Engineer: What surface does this nanobody cover on its target, a START domain-containing protein?

The target sequence is: RKYILSCKQNEVPLSVPWDPSNQKGMGFNNVLALTLLASRGAWELVSVQNGIKLYSCEEGGLLSFRIEMRACVSAEQAFLLLSDLQHRAAWDKHYQKCSLIQAADEDDAIYSVESLAIRKGLRPQDFVVLMSRRRPCQSSRDPYVIAFRSVTLPAAPPSPDFTRSEVLCAGFIVQQLNSSETRISYYNQATPAVLPYISKDIAGLSVESHALFLACKTFLENN

The starting nanobody is: QLQLVESGGGLVQAGGSLRLSCTASGSTGSVGWFRQGPGKEREFVAYIFKSGGETYYADSVKGRFTISRDNAKNTLYLQMNSLKSEDTAVYYCAALVTDDSVNFVWGKGTRVTVSS

Folding the sequences together gives this model.
């Protein structure tokens, strides 16, 4: 299916209203959604370039992708760097600006993100996203998790200067492998905001994703 | 290799109670309960982190269901009180495993039917 973002996408909840009375629950649901996406058994390897693996999975009419790499950085440092959205533009050429709207707690915060237009000639994109983080405790084998999901807020309505775009389920899962290496896996369920990377076939997705995550790996290893 | 076996399902009248059990063949990390009702997608019910014992519940079961675990027995429990017909579903136990990739290991499920 070439148009995974067709009119059937309204059957998949994209943005959810931020509920101040259930901030902890919304943060957990965000982390759980990413973890469930990661645990699907239908991930198919698409390509490997410079040790960076791209997988795809189609379910419910949605294309999802996973990028997996190893980096010479500790899991804790990778977690801190990747969850610092103010510095994401250092490696992600699509991010232009990031502003904190609201800190719900130490690990759950809502950001406004400005990003490049989907196509040349269109308005740039903005997002209102809940970022939810979870650390493993010392006795747990659970991974570090950084999950993103669009939320709606009355205080952050759509602006005419931007196309309000949506993140359904995206984020990083970070696992220490040994004293010197960390496995970093990025997941994204495709939405209109992602489709500028997607060509008419998997090959175009491969080119864009490998370039982006080679920059990510370089950033992590140099900081 | 990790195996999860649920038990305790059955037929119960609305307003009644059931206690589900899930026994793991080995040590687990974070674990939870999910359910799939007739014609519906699988949905989250309750989750408990291994360390700290933090618990989370779906809005539809808050105040009625209680998740707990007994690490010595490798067993997860779900106490279900004030059952409603909407709680009719196959209930699945799931445990997070992080070997080469992140996976949930799922049990085969136990059926709960709530009659009016």

Analyst: It covers a largely hydrophobic helical patch around target F28, L32, T35 and L36, a more polar loop from C137 to P143, and nearby strands. Numbering runs sequentially along each chain, without an antibody scheme. All structures and verdicts on binding here come from predictions of the interface, not from measurement.

Engineer: Take each step against the best design so far, the baseline. What does S30N do in CDR1?

Analyst: It ranks about level, so the baseline stays. Both serine and asparagine hydrogen-bond to target D142, which suggests that either small polar side chain can fill this role.

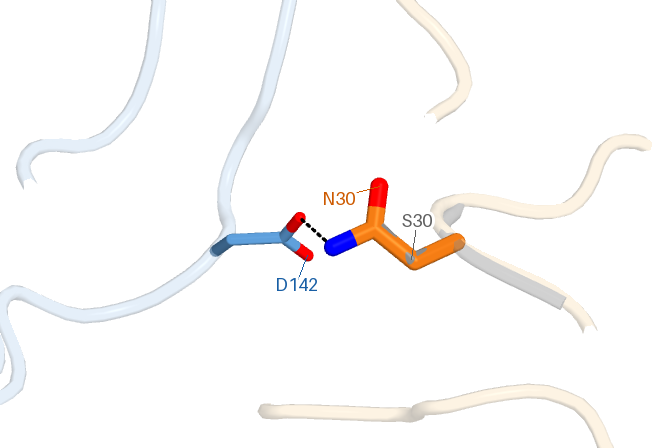
S30N is shown with target D142, with the old side chain in gray, the new one in orange and the target in blue. Only one of the repeated predictions is pictured each time, with dashes for its possible hydrogen bonds; the description keeps to bonds found in a majority of the models.

Engineer: And T98Y, in CDR3?

Analyst: That variant is expected to be a much weaker binder. Threonine hydrogen-bonds to the backbone of target R141 and rests against P143. Tyrosine lies against target D142 and P143 but loses the bond, probably because its hydroxyl sits too far out.

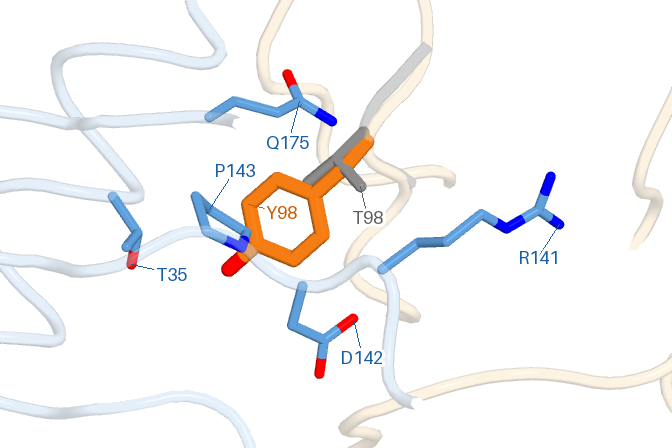
T98Y is shown with target T35, R141, D142, P143 and Q175.

Engineer: What about Y56R, at the edge of CDR2?

Analyst: It ranks far lower. Tyrosine lies against target K24 and F28, whereas arginine, in a shifted pose, meets target S39 and bonds to its backbone. Binder F44 and Y47 both leave target F28, and binder T98 loses its bond to target R141. The ring may help hold the whole nanobody in register.

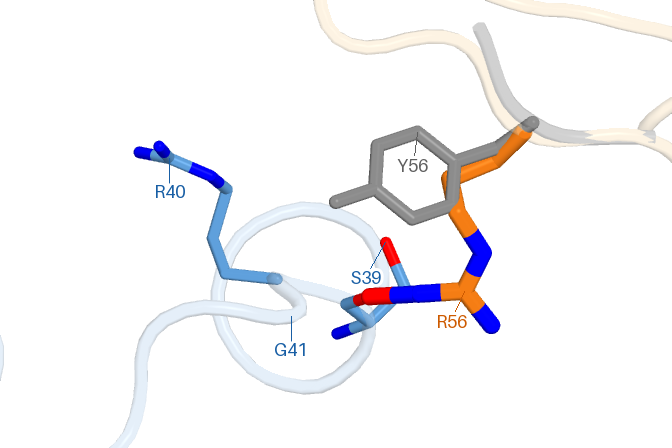
Y56R is shown near target S39, R40 and G41, with the old binder laid onto the new pose.

Engineer: How does E54S fare, within CDR2?

Analyst: Far below the baseline. Glutamate only grazes target K24, yet with serine the nanobody cannot be placed reliably. Losing the negative charge might matter, but that faint contact does not explain so large a drop.

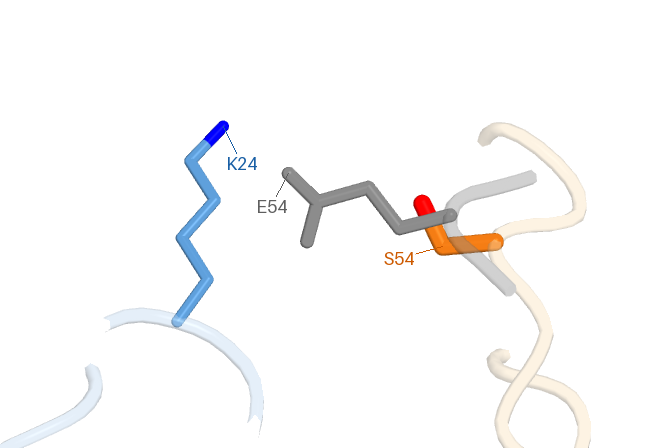
E54S is shown with target K24.

Engineer: What happens with D100F in CDR3?

Analyst: A much weaker binder is expected. Aspartate bonds to target R183 through its backbone, and the variant has no dependable pose. Phenylalanine has the same backbone atoms, so the likelier cause is the added bulk or lost charge.

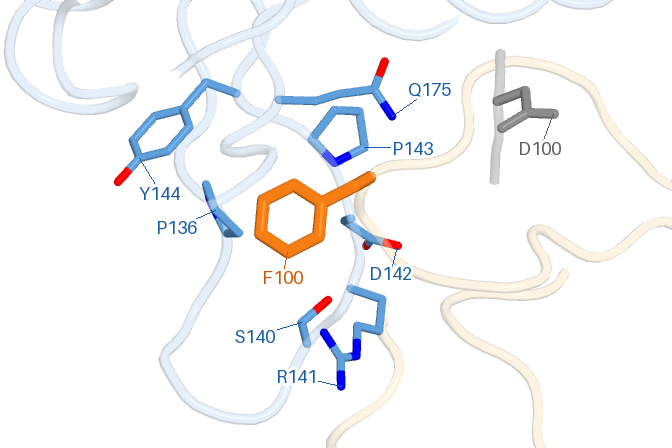
D100F is laid onto the earlier pose, near target residues including R141, D142, P143 and Q175.

Engineer: And S51I in CDR2?

Analyst: It ranks much lower. Serine sits against target C137, while isoleucine leaves the binding arrangement uncertain. A larger, branched side chain may not fit beside that target loop.

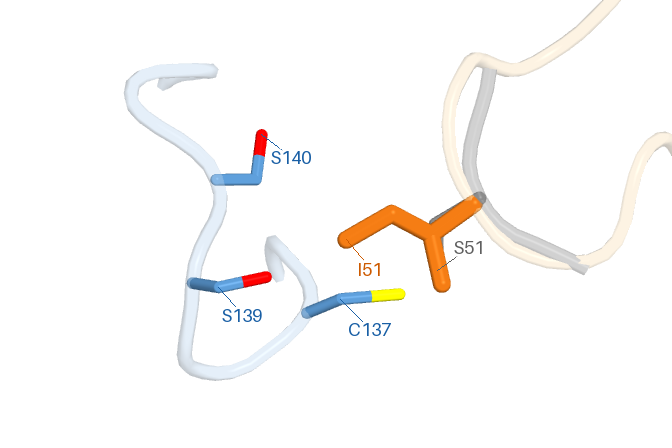
S51I is shown with target C137, S139 and S140.

Engineer: What does V102L do in CDR3?

Analyst: It drops far down the ranking. Valine nestles against target A38 and I173, and no convincing complex emerges with leucine. Both are hydrophobic, so length and branching seem to matter here.

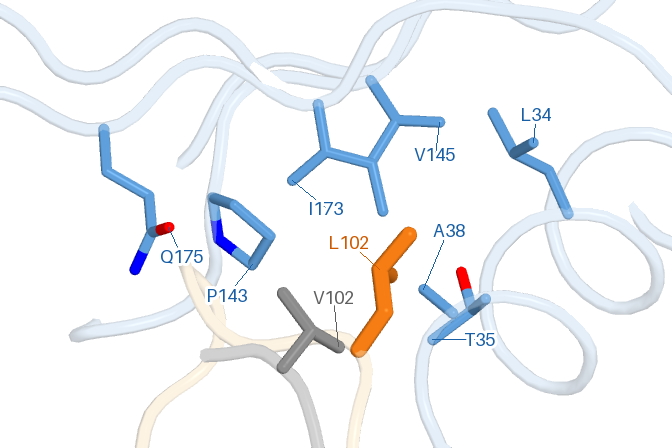
V102L is laid onto the earlier pose, among target residues including A38, P143, I173 and Q175.

Engineer: And F104H, further along that loop?

Analyst: This is expected to be a far weaker binder. Phenylalanine covers target L32, T35 and L36, while the histidine variant has no trustworthy placement. A smaller, more polar ring is probably a poor partner for those leucines.

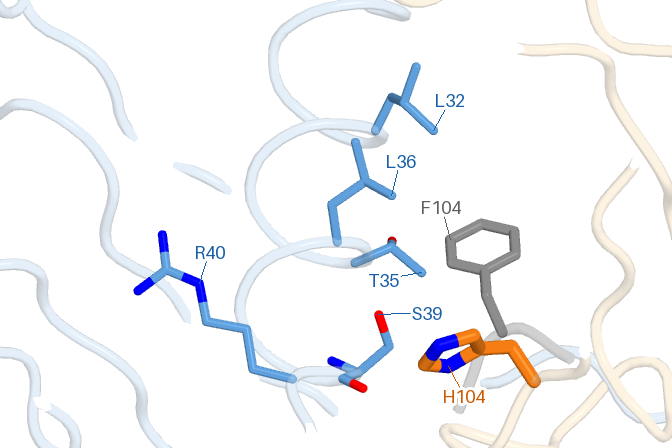
F104H is laid onto the earlier pose, beside target L32, T35, L36, S39 and R40.

Engineer: Back at position 56, what about Y56S?

Analyst: It ranks far lower. The ring that meets target K24 and F28 is gone, and the pose becomes uncertain. Neither serine's hydroxyl nor arginine's length replaces tyrosine, which points to the aromatic surface as the useful feature.

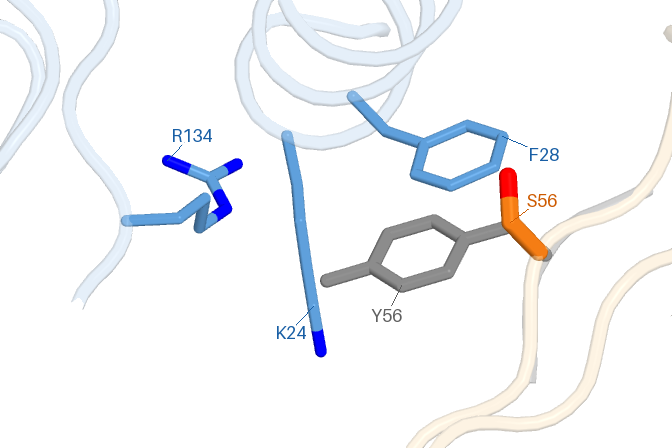
Y56S is laid onto the earlier pose, with target K24, F28 and R134.

Engineer: How does N103D do in CDR3?

Analyst: Much weaker binding is predicted. Asparagine merely brushes target S39, and the aspartate variant cannot be positioned with confidence. The substitution adds a charge with little change in shape, but the contacts leave the result unexplained.

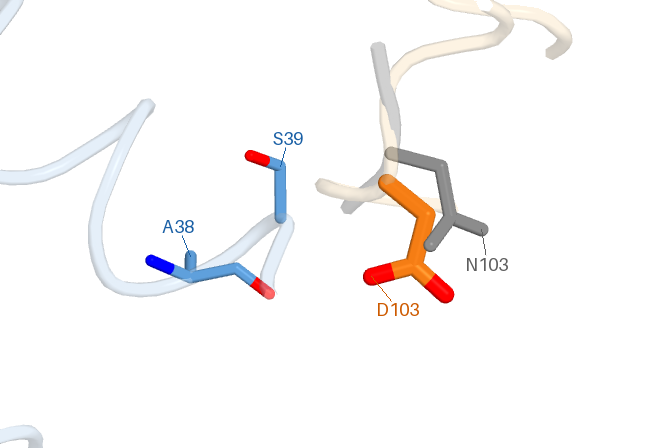
N103D is shown with target A38 and S39.

Engineer: What about S30R in CDR1?

Analyst: It falls far below the baseline. Serine bonds to target D142, and although arginine could in principle pair with that acid, no reliable pose results. Since asparagine is tolerated, the site may simply lack room for a long side chain.

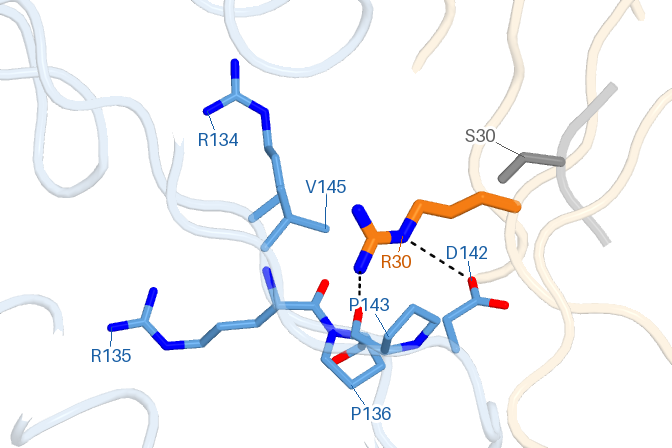
S30R is shown with target residues including R134, D142 and P143.

Engineer: And S51E in CDR2?

Analyst: That ranks much lower. Serine's contact with target C137 gives way to a glancing one with S139, and binder F104 loses target L32. As with isoleucine, size may be the trouble, here with effects across the interface.

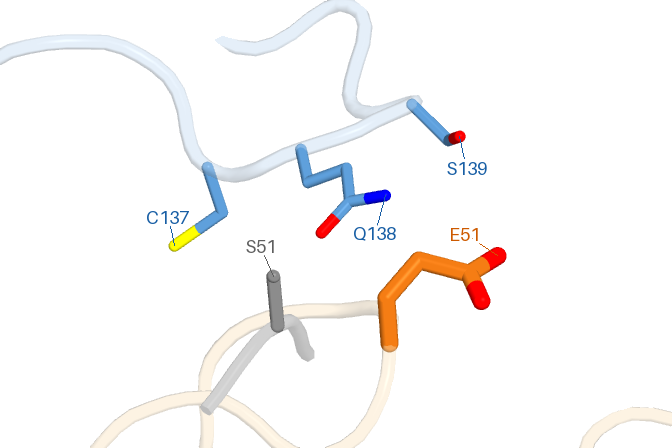
S51E is shown with target C137, Q138 and S139.

Engineer: What does the neighbouring substitution K50S do?

Analyst: It is expected to give a stronger binder and becomes the baseline. Lysine has no consistent target partner, while serine lightly touches target C137 and S140. Binder V102 also loses target A38. Such faint new contacts explain little, so the benefit may lie in removing a long, positive side chain beside the target loop.

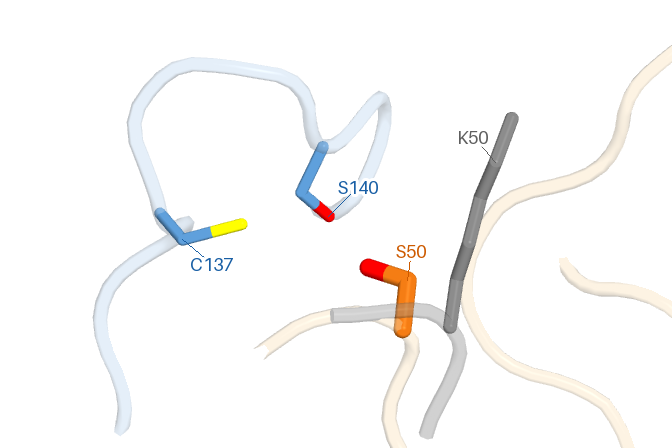
K50S is shown with target C137 and S140.

Engineer: With S50 in place, what about S51G?

Analyst: It ranks higher and is carried forward with S50. Serine rests against target C137, whereas glycine hardly reaches it, so added contact there is not the reason. Glycine may relieve crowding or let CDR2 turn more easily, consistent with the earlier drops for isoleucine and glutamate.

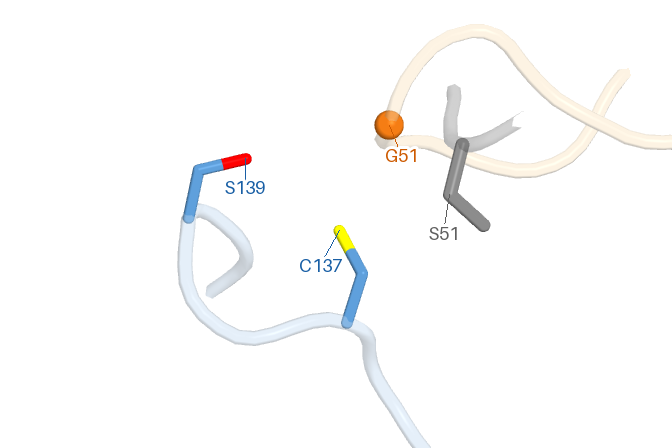
S51G is shown with target C137 and S139.

Engineer: On that baseline, how does F49L fare in CDR2?

Analyst: A weaker binder is expected, so F49 stays. Phenylalanine now touches both target F28 and R134, while leucine keeps no lasting contact. Binder F104 also loses a backbone hydrogen bond to target S39. The flat ring probably spans a gap that leucine cannot.

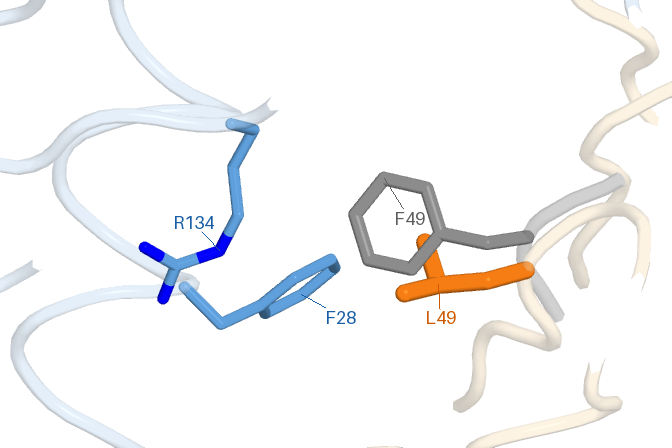
F49L is shown with target F28 and R134.

Engineer: What does S30R do alongside S50 and G51?

Analyst: It ranks far lower here too. Serine bonds to target D142 through both side chain and backbone, while arginine again leaves the pose unresolved. The changes in CDR2 do not appear to make room for it.

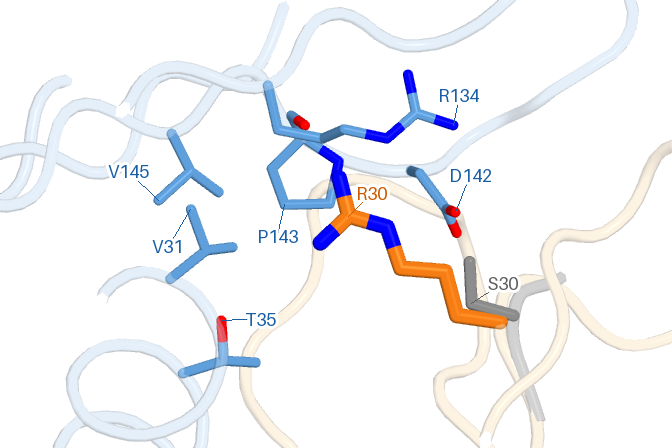
S30R is laid onto the earlier pose, near target residues including R134, D142 and P143.

Engineer: And S50D in CDR2?

Analyst: This step ranks higher and is kept. In the baseline with G51, serine hydrogen-bonds to target S140 and D142. Aspartate bonds to and presses against target S140, and bonds to the R141 backbone, though it sits near the like charge of D142.

Elsewhere, binder Y47 gains target L32, and binder D100 gains a salt bridge with target R183 and a backbone bond to Q175. Binder T98 loses target P143, and binder F104 loses its bond to target S39. The gains plausibly outweigh these losses and the repulsion. Across lysine, serine and aspartate, a short hydrogen-bond acceptor seems to suit this site.

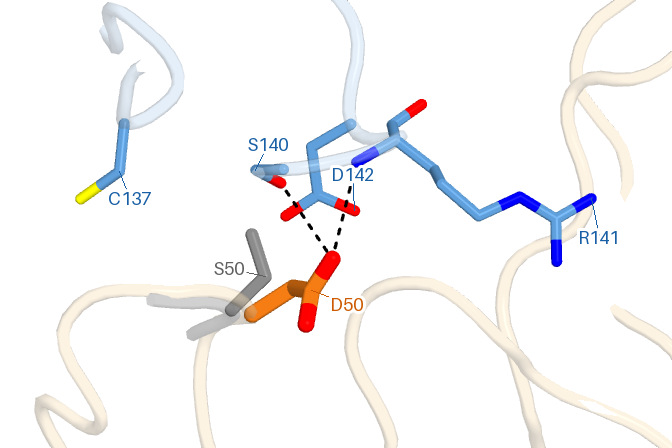
S50D is shown with target C137, S140, R141 and D142.

Engineer: Which design ranks highest overall?

Analyst: The one carrying K50D and S51G relative to the start. It ranks far above the starting nanobody, and its interface is predicted with confidence.

Its sequence is: QLQLVESGGGLVQAGGSLRLSCTASGSTGSVGWFRQGPGKEREFVAYIFDGGGETYYADSVKGRFTISRDNAKNTLYLQMNSLKSEDTAVYYCAALVTDDSVNFVWGKGTRVTVSS

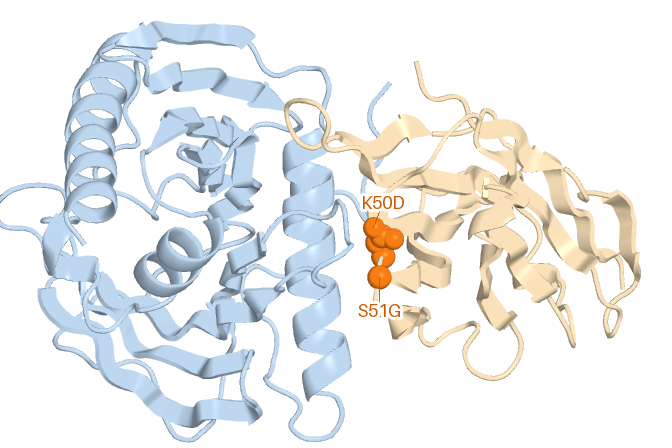
The whole final complex is shown with the target in pale blue, the binder in pale orange and the side chains that differ from the start as orange spheres.

Engineer: So what does this target want from a binder?

Analyst: The predictions favor aromatic cover for the helical patch: binder F49 and Y56 on target F28, and binder F104 on target L32, T35 and L36. Binder F34, F44, Y47 and W106 add to that cover, though no step tests them.

Along the target loop, they favor compact polar side chains on the binder: serine or asparagine at 30, aspartate at 50 and threonine at 98, with glycine at 51. At the strands, they favor binder V102 against target I173, and acids at binder 54 and 100, which form salt bridges with target R134 and R183 respectively in the final model.

They disfavor long or bulky replacements at binder 30, 51, 98 and 100, lysine at 50, and loss of the benzene rings at 49, 56 and 104. Even the modest-looking V102L and N103D rank far lower, so a similar side chain is not necessarily a safe one.